# Fitting a helical minibinder to ZitR

How can a small protein cover a broad, greasy surface with polar groups along its rim? Nonpolar side chains gain from being buried together only if their shapes fit, while a buried charge or hydroxyl needs a partner to replace the water it loses. This is the problem posed by a site on ZitR, a transcriptional regulator from Streptococcaceae, where helices rich in leucine, isoleucine and phenylalanine lie beside more polar loops.

The target sequence is: MSLANQIDQFLGAIMQFAENKHEILLGECESNVKLTSTQEHILMILAAEVSTNARIAEQLKISPAAVTKALKKLQEQELIKSSRATNDERVVLWSLTEKAIPVAKEHAAHHEKTLSTYQELGDKFTDEEQKVISQFLSVLTEEFR

The starting design, a 70-residue minibinder that meets the site with two helices, is: HPGETPAQKEAREQKVANLRTKISYPRFIMRIIARAIRRTKDKELKKSLKILYRFLKLLAETLEEEIAAQ

Computed backbone of the complex, before any changes:
């Protein structure tokens, strides 16, 4: 995984941690929440391909329970829909609704610009320095999960 | 911001708030690392801590530039 992706995952984990802490402090009061970092990344994955909970969890390096929670919220917002695989009804496939397609494309374009910015940041460090940063981010990101 | 709707203003302010959240934890970690650098005798560990401090500082500065552009 690239350093740019690790920076993005680290900042996303911070946002998810802060959002979960906010929900706990306020109880279950707020539903006017904008998309979380996890929800945005799920939309970008589904913009590229129809996918499963397990595949999404693997790509985002988060628990299946966290993916299930995010998928449920996205479904409630009518941004995603489920279907069953033609060759195996036990497999639940997730896809974007028509409402979500332009939103997902806008977020994907912004994400590419963001990763380019993080790439430029990482390029200020040598390959050996980047290995140290990468190890740090790998360990520290788990502290926010 | 000239010509900004109330909805556009709210979105901009939320983006700024999110960026401030993303910055706050790196800055807290920088303070911890700065203390560890002063206490560490191991040359290789100290070198790694200085790399991490510089990285977090540059990351925070990058995010602050994004805030200023809002």
């Amino acid at each position: 995984m690239s350093l740019a992706n690790q920076i993005d995952q680290f900042l996303g984990a911070i946002m998810q941690f802060a959002e979960n802490k906010h929900e706990i402090l306020l109880g279950e009061c707020e539903s006017n929440v904008k998309l979380t970092s996890t929800q945005e990344h799920i939309l970008m994955i589904l913009a590229a391909e129809v996918s499963t909970n397990a595949r999404i969890a693997e790509q985002l390096k988060i628990s299946p329970a966290a993916v299930t929670k995010a998928l449920k919220k996205l479904q409630e917002q009518e941004l995603i829909k489920s279907s069953r695989a033609t060759n195996d009804e036990r497999v639940v496939l997730w896809s974007l609704t028509e409402k979500a397609i332009p939103v997902a494309k806008e977020h994907a374009a912004h994400h590419e610009k963001t990763l380019s910015t993080y790439q430029e940041l990482g390029d200020k460090f040598t390959d050996e320095e980047q290995k140290v940063i990468s190890q740090f981010l790998s360990v520290l990101t788990e502290e926010f999960r | 911001h000239p010509g900004e709707t109330p909805a556009q203003k709210e979105a901009r302010e939320q983006k700024v708030a999110n960026l401030r959240t993303k910055i706050s934890y790196p800055r807290f970690i920088m303070r911890i690392i700065a203390r560890a650098i002063r206490r560490t005798k191991d040359k290789e560990l100290k070198k790694s801590l200085k790399i991490l401090y510089r990285f977090l500082k540059l990351l925070a500065e990058t995010l602050e530039e994004e805030i200023a552009a809002q």

All structures and binding effects described here are computed predictions, not measurements. Each design makes one substitution in the binder and is compared with the running best, which at first is the starting design.

## Design 1: L52→I

Binder L52, in helix 2, packs against target V132, I133 and F136. Replacing it with isoleucine is predicted to be neutral, so the starting design stays. I52 keeps V132 and F136 but loses I133, while neighboring binder I51 picks up V132. The two isomers apparently bury this patch about equally well.

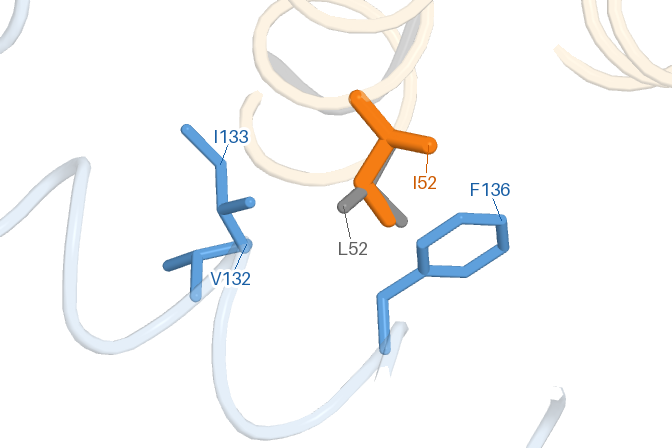
L52→I beside target V132, I133 and F136, with the old side chain in gray, the new one in orange and target residues in blue. These views use one predicted model apiece and draw its polar contacts as dashes; the text counts only contacts that most of the models share.

## Design 2: P26→L

Binder P26 sits within helix 1, against target F10 and I14. Leucine here is predicted to be beneficial, and this design becomes the running best. L26 contacts target F10 and L11; elsewhere, binder Y25 gains target A18 and binder L59 gains target I7. Leucine offers a longer nonpolar side chain and restores the backbone NH that proline lacks, so both packing and helix regularity may improve.

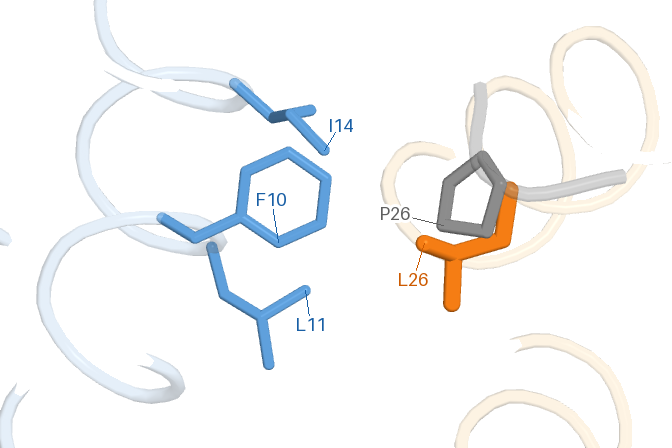
P26→L with target F10, L11 and I14.

## Design 3: I33→K

Farther along helix 1, binder I33 rests on target F136. The change to lysine is predicted to be strongly deleterious. No reliable binding pose emerges, so there are no new contacts to inspect. A likely cause is the cost of bringing a charge into a nonpolar patch.

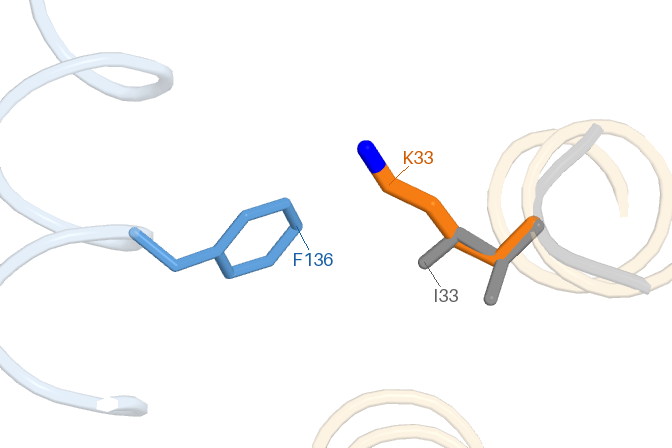
I33→K, laid onto the running best's pose, with target F136.

## Design 4: L26→N

The recently introduced binder L26 lies against target F10 and L11. Asparagine, similar in size but polar, is predicted to be deleterious. N26 only grazes target F10, L11 and I14, although binder I29 now reaches F10. Together with the proline comparison, this suggests that the position favors a nonpolar side chain that suits a helix.

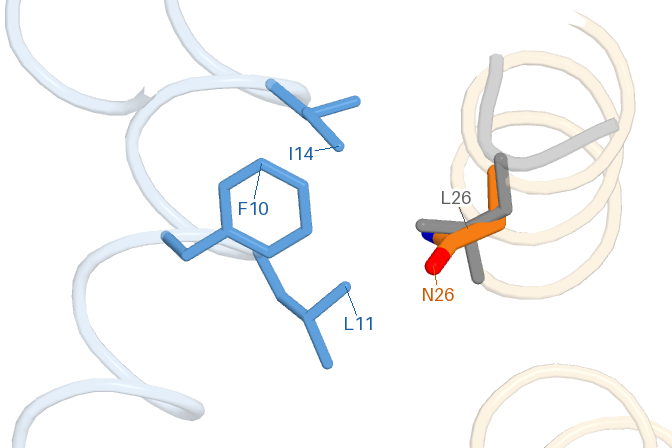
L26→N with target F10, L11 and I14.

## Design 5: R54→Y

Binder R54, in helix 2, leans on target F125. In the starting design it also formed a salt bridge with target E129 and a hydrogen bond to the backbone of target K124. Tyrosine is predicted to be strongly deleterious, and the complex can no longer be modelled with confidence. A rigid ring may fit poorly where flexible arginine can lie along F125 and keep its charge near the polar rim.

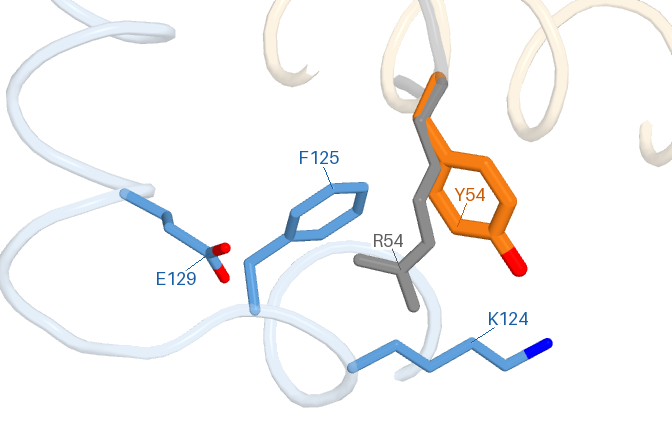
R54→Y, laid onto the running best's pose, with target K124, F125 and E129.

## Design 6: Q14→H

Early in helix 1, binder Q14 touches K34 in a target loop. The effect of histidine is predicted to be neutral, leaving the running best in place. H14 makes the same contact, so one polar side chain seems able to stand in for another at this edge.

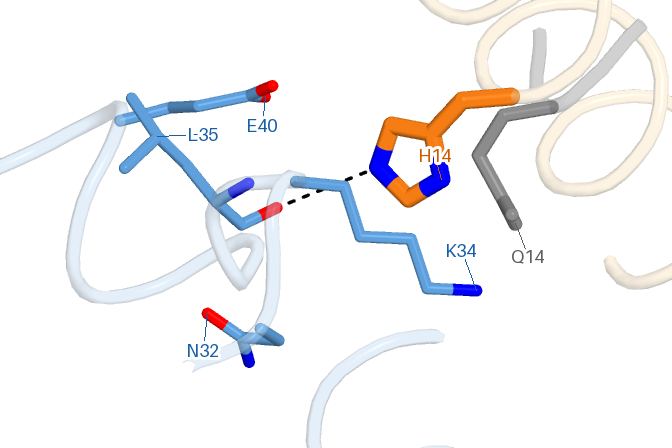
Q14→H with target N32, K34, L35 and E40.

## Design 7: L63→S

Binder L63, late in helix 2, contacts target L11. Shortening it to serine is predicted to be deleterious. S63 has no stable contact with the target, and a new one between binder F55 and target L121 does not compensate. Lost nonpolar surface is a plausible cause, as is serine's weaker tendency to form a helix.

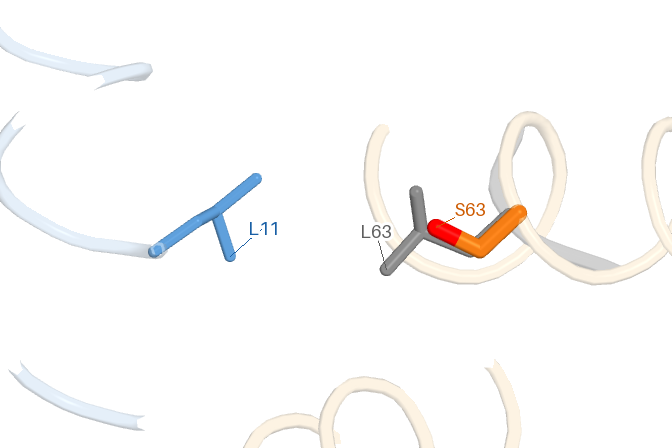
L63→S with target L11.

## Design 8: L56→F

In the middle of helix 2, binder L56 meets target F136. The larger phenylalanine is predicted to be deleterious. Yet F56 reaches more of the target, touching F10, F136, L137 and L140, and binder I29, I51 and F55 also gain partners. Meanwhile, binder Y25 loses target A18 and binder I33 loses target F136. The ring may wedge helix 1 out of position, a reminder that more contacts need not mean a better fit.

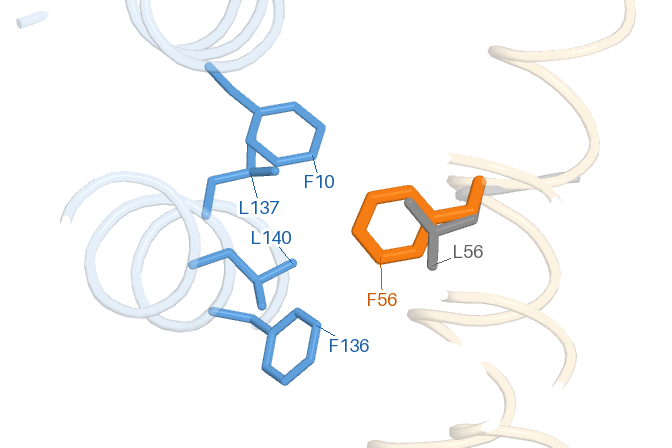
L56→F with target F10, F136, L137 and L140.

## Design 9: F55→M

Binder F55, also in helix 2, nestles among target I7, F125, I133 and L137. Methionine is predicted to be strongly deleterious, yielding no dependable pose. Although it is nonpolar, its slender, flexible chain probably cannot fill the pocket as a flat ring does.

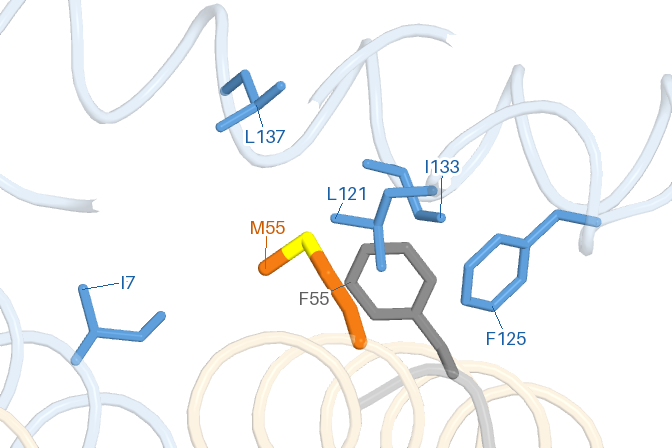
F55→M with target I7, L121, F125, I133 and L137.

## Design 10: F55→Y

Tyrosine adds a hydroxyl to the binder ring that contacts target I7, F125, I133 and L137. This substitution, too, is predicted to be strongly deleterious, and the binder's placement becomes uncertain. The hydroxyl would probably crowd the pocket or be buried without a partner. Both variants at this position point to a need for phenylalanine's shape and its nonpolar character.

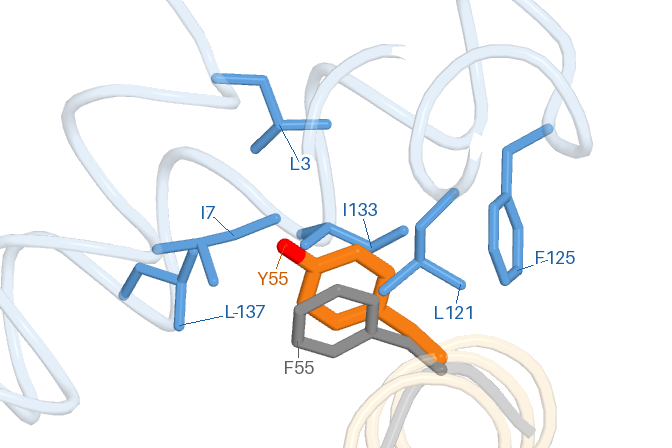
F55→Y, laid onto the running best's pose, with target L3, I7, L121, F125, I133 and L137.

## Design 11: E10→Q

Binder E10, near the start of helix 1, only brushes target N32. Removing its charge with glutamine is predicted to be neutral, and glutamate stays. Q10 makes an equally faint contact with target V33, suggesting that this position contributes little in the current pose.

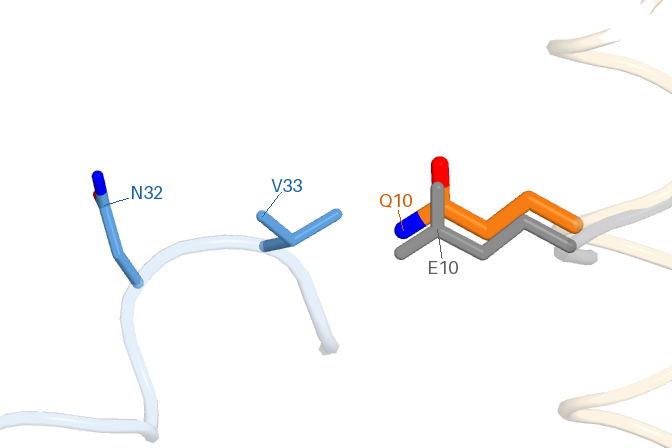
E10→Q with target N32 and V33.

## Design 12: I51→T

In helix 2, binder I51 lies against target E129 and I133. Threonine is predicted to be neutral and is not carried forward. T51 keeps both contacts and adds target F125. It shares isoleucine's branching near the backbone, and beside a charged residue its hydroxyl may remain within reach of water.

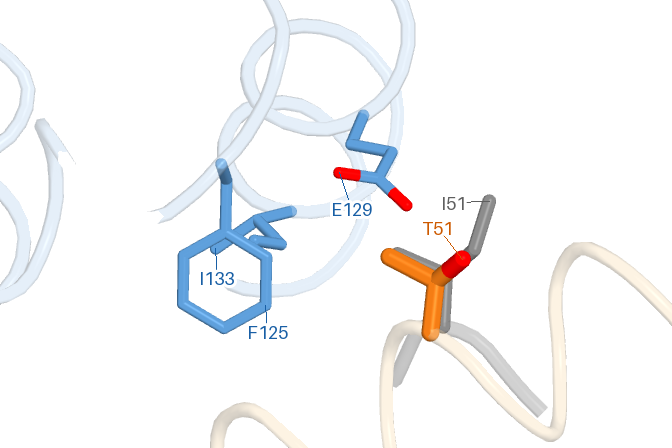
I51→T with target F125, E129 and I133.

## Design 13: Y25→L

Binder Y25 extends from helix 1 across target I14, F17, A18 and F144. Exchanging it for leucine is predicted to be deleterious. Of those partners, L25 retains only I14, though binder F55 gains target L121. The broad aromatic ring seems to span a surface that leucine cannot cover.

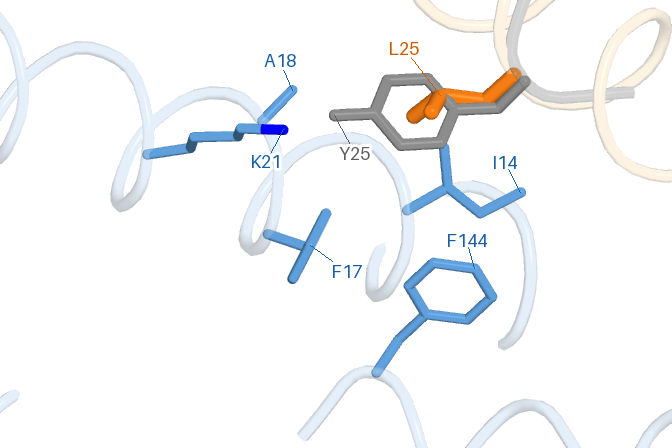
Y25→L with target I14, F17, A18, K21 and F144.

## Design 14: K22→R

Binder K22, in helix 1, lies along target L11 and M15. Arginine, which preserves the positive charge, is predicted to be deleterious. R22 keeps both contacts, but binder Y25 loses target A18. The bulkier end of arginine may be hard to accommodate beside these nonpolar residues, nudging the helix aside.

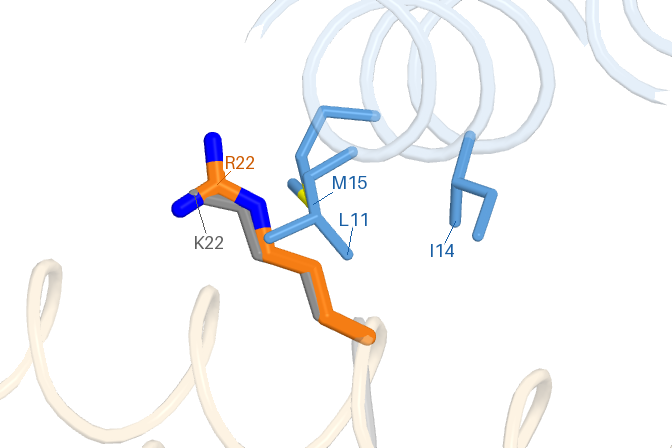
K22→R with target L11, I14 and M15.

## Design 15: K22→A

Alanine removes the charge and most of the length with which binder K22 reaches target L11 and M15. It is predicted to be beneficial, and this design becomes the running best, carrying P26→L with it.

A22 trades those contacts for target I24, and helix 1 engages more of the surrounding loop. Binder Q14 meets target H22, binder N18 forms a hydrogen bond with target N20, and binder K15 forms one with the backbone of target G27. Binder L63 loses target L11, so that contact is evidently dispensable in this arrangement. Consistent with the arginine result, a small, uncharged side chain seems to make room for the loop to settle against the helix.

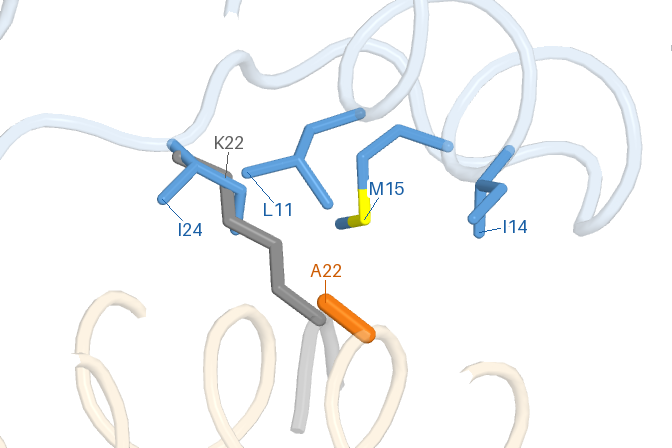
K22→A with target L11, I14, M15 and I24.

## Design 16: N18→D

Binder N18, in helix 1, now packs against target M15 and H22 and shares a hydrogen bond with target N20. Aspartate is predicted to be strongly deleterious, so the running best stands. D18 keeps all three interactions, while binder A22 loses target I24 and binder L63 regains target L11. These shifts hardly explain so large an effect. One possibility is the cost of partly burying a negative charge near target E23.

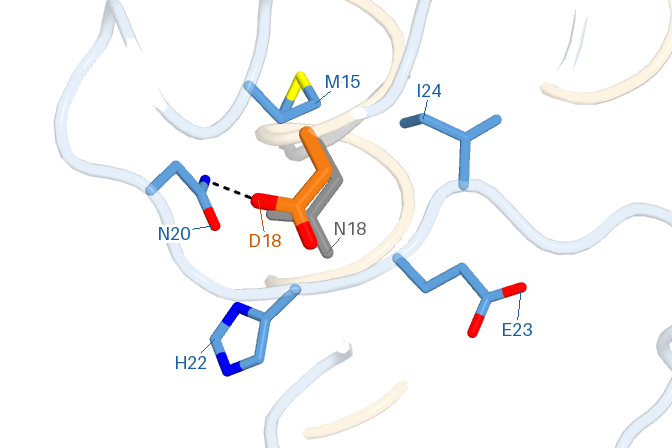
N18→D with target M15, N20, H22, E23 and I24.

## The final design

The overall best combines P26→L and K22→A. It is predicted to be a large improvement on the starting design, with a confidently modelled interface.

Its sequence is: HPGETPAQKEAREQKVANLRTAISYLRFIMRIIARAIRRTKDKELKKSLKILYRFLKLLAETLEEEIAAQ

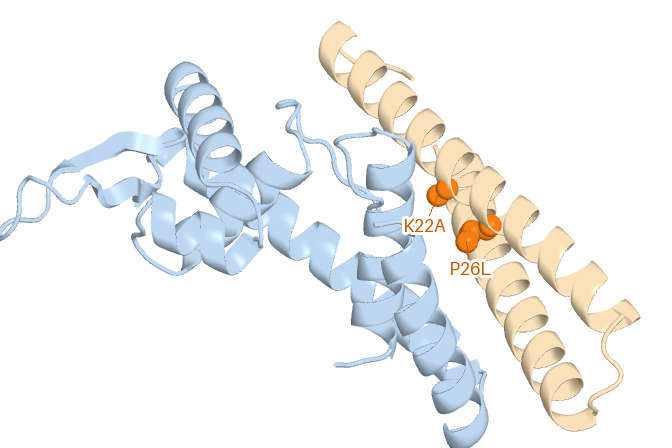
The final complex, with the target in pale blue, the binder in pale orange and the side chains that differ from the start as orange spheres.

## What this target wants

The predictions favor a closely fitted nonpolar core. On binder helix 2, that means phenylalanine at 55, in the pocket formed by target I7, F125, I133 and L137, and medium-sized aliphatic residues at 52 and 56 against target F136. On binder helix 1, they favor a broad aromatic ring at 25, leucine at 26 against target F10 and L11, and a nonpolar residue at 33.

Around this core, the binder does best in the models with small alanine at 22, uncharged asparagine at 18, flexible arginine at 54 and leucine rather than serine at 63. Binder positions 10, 14 and 51 tolerate the alternatives tried.

The predictions weigh against charge at binder positions 18 and 33, long basic side chains at 22, polar groups at 26 and 55, a ring at 54 or 56, and smaller replacements for the rings at 25 and 55.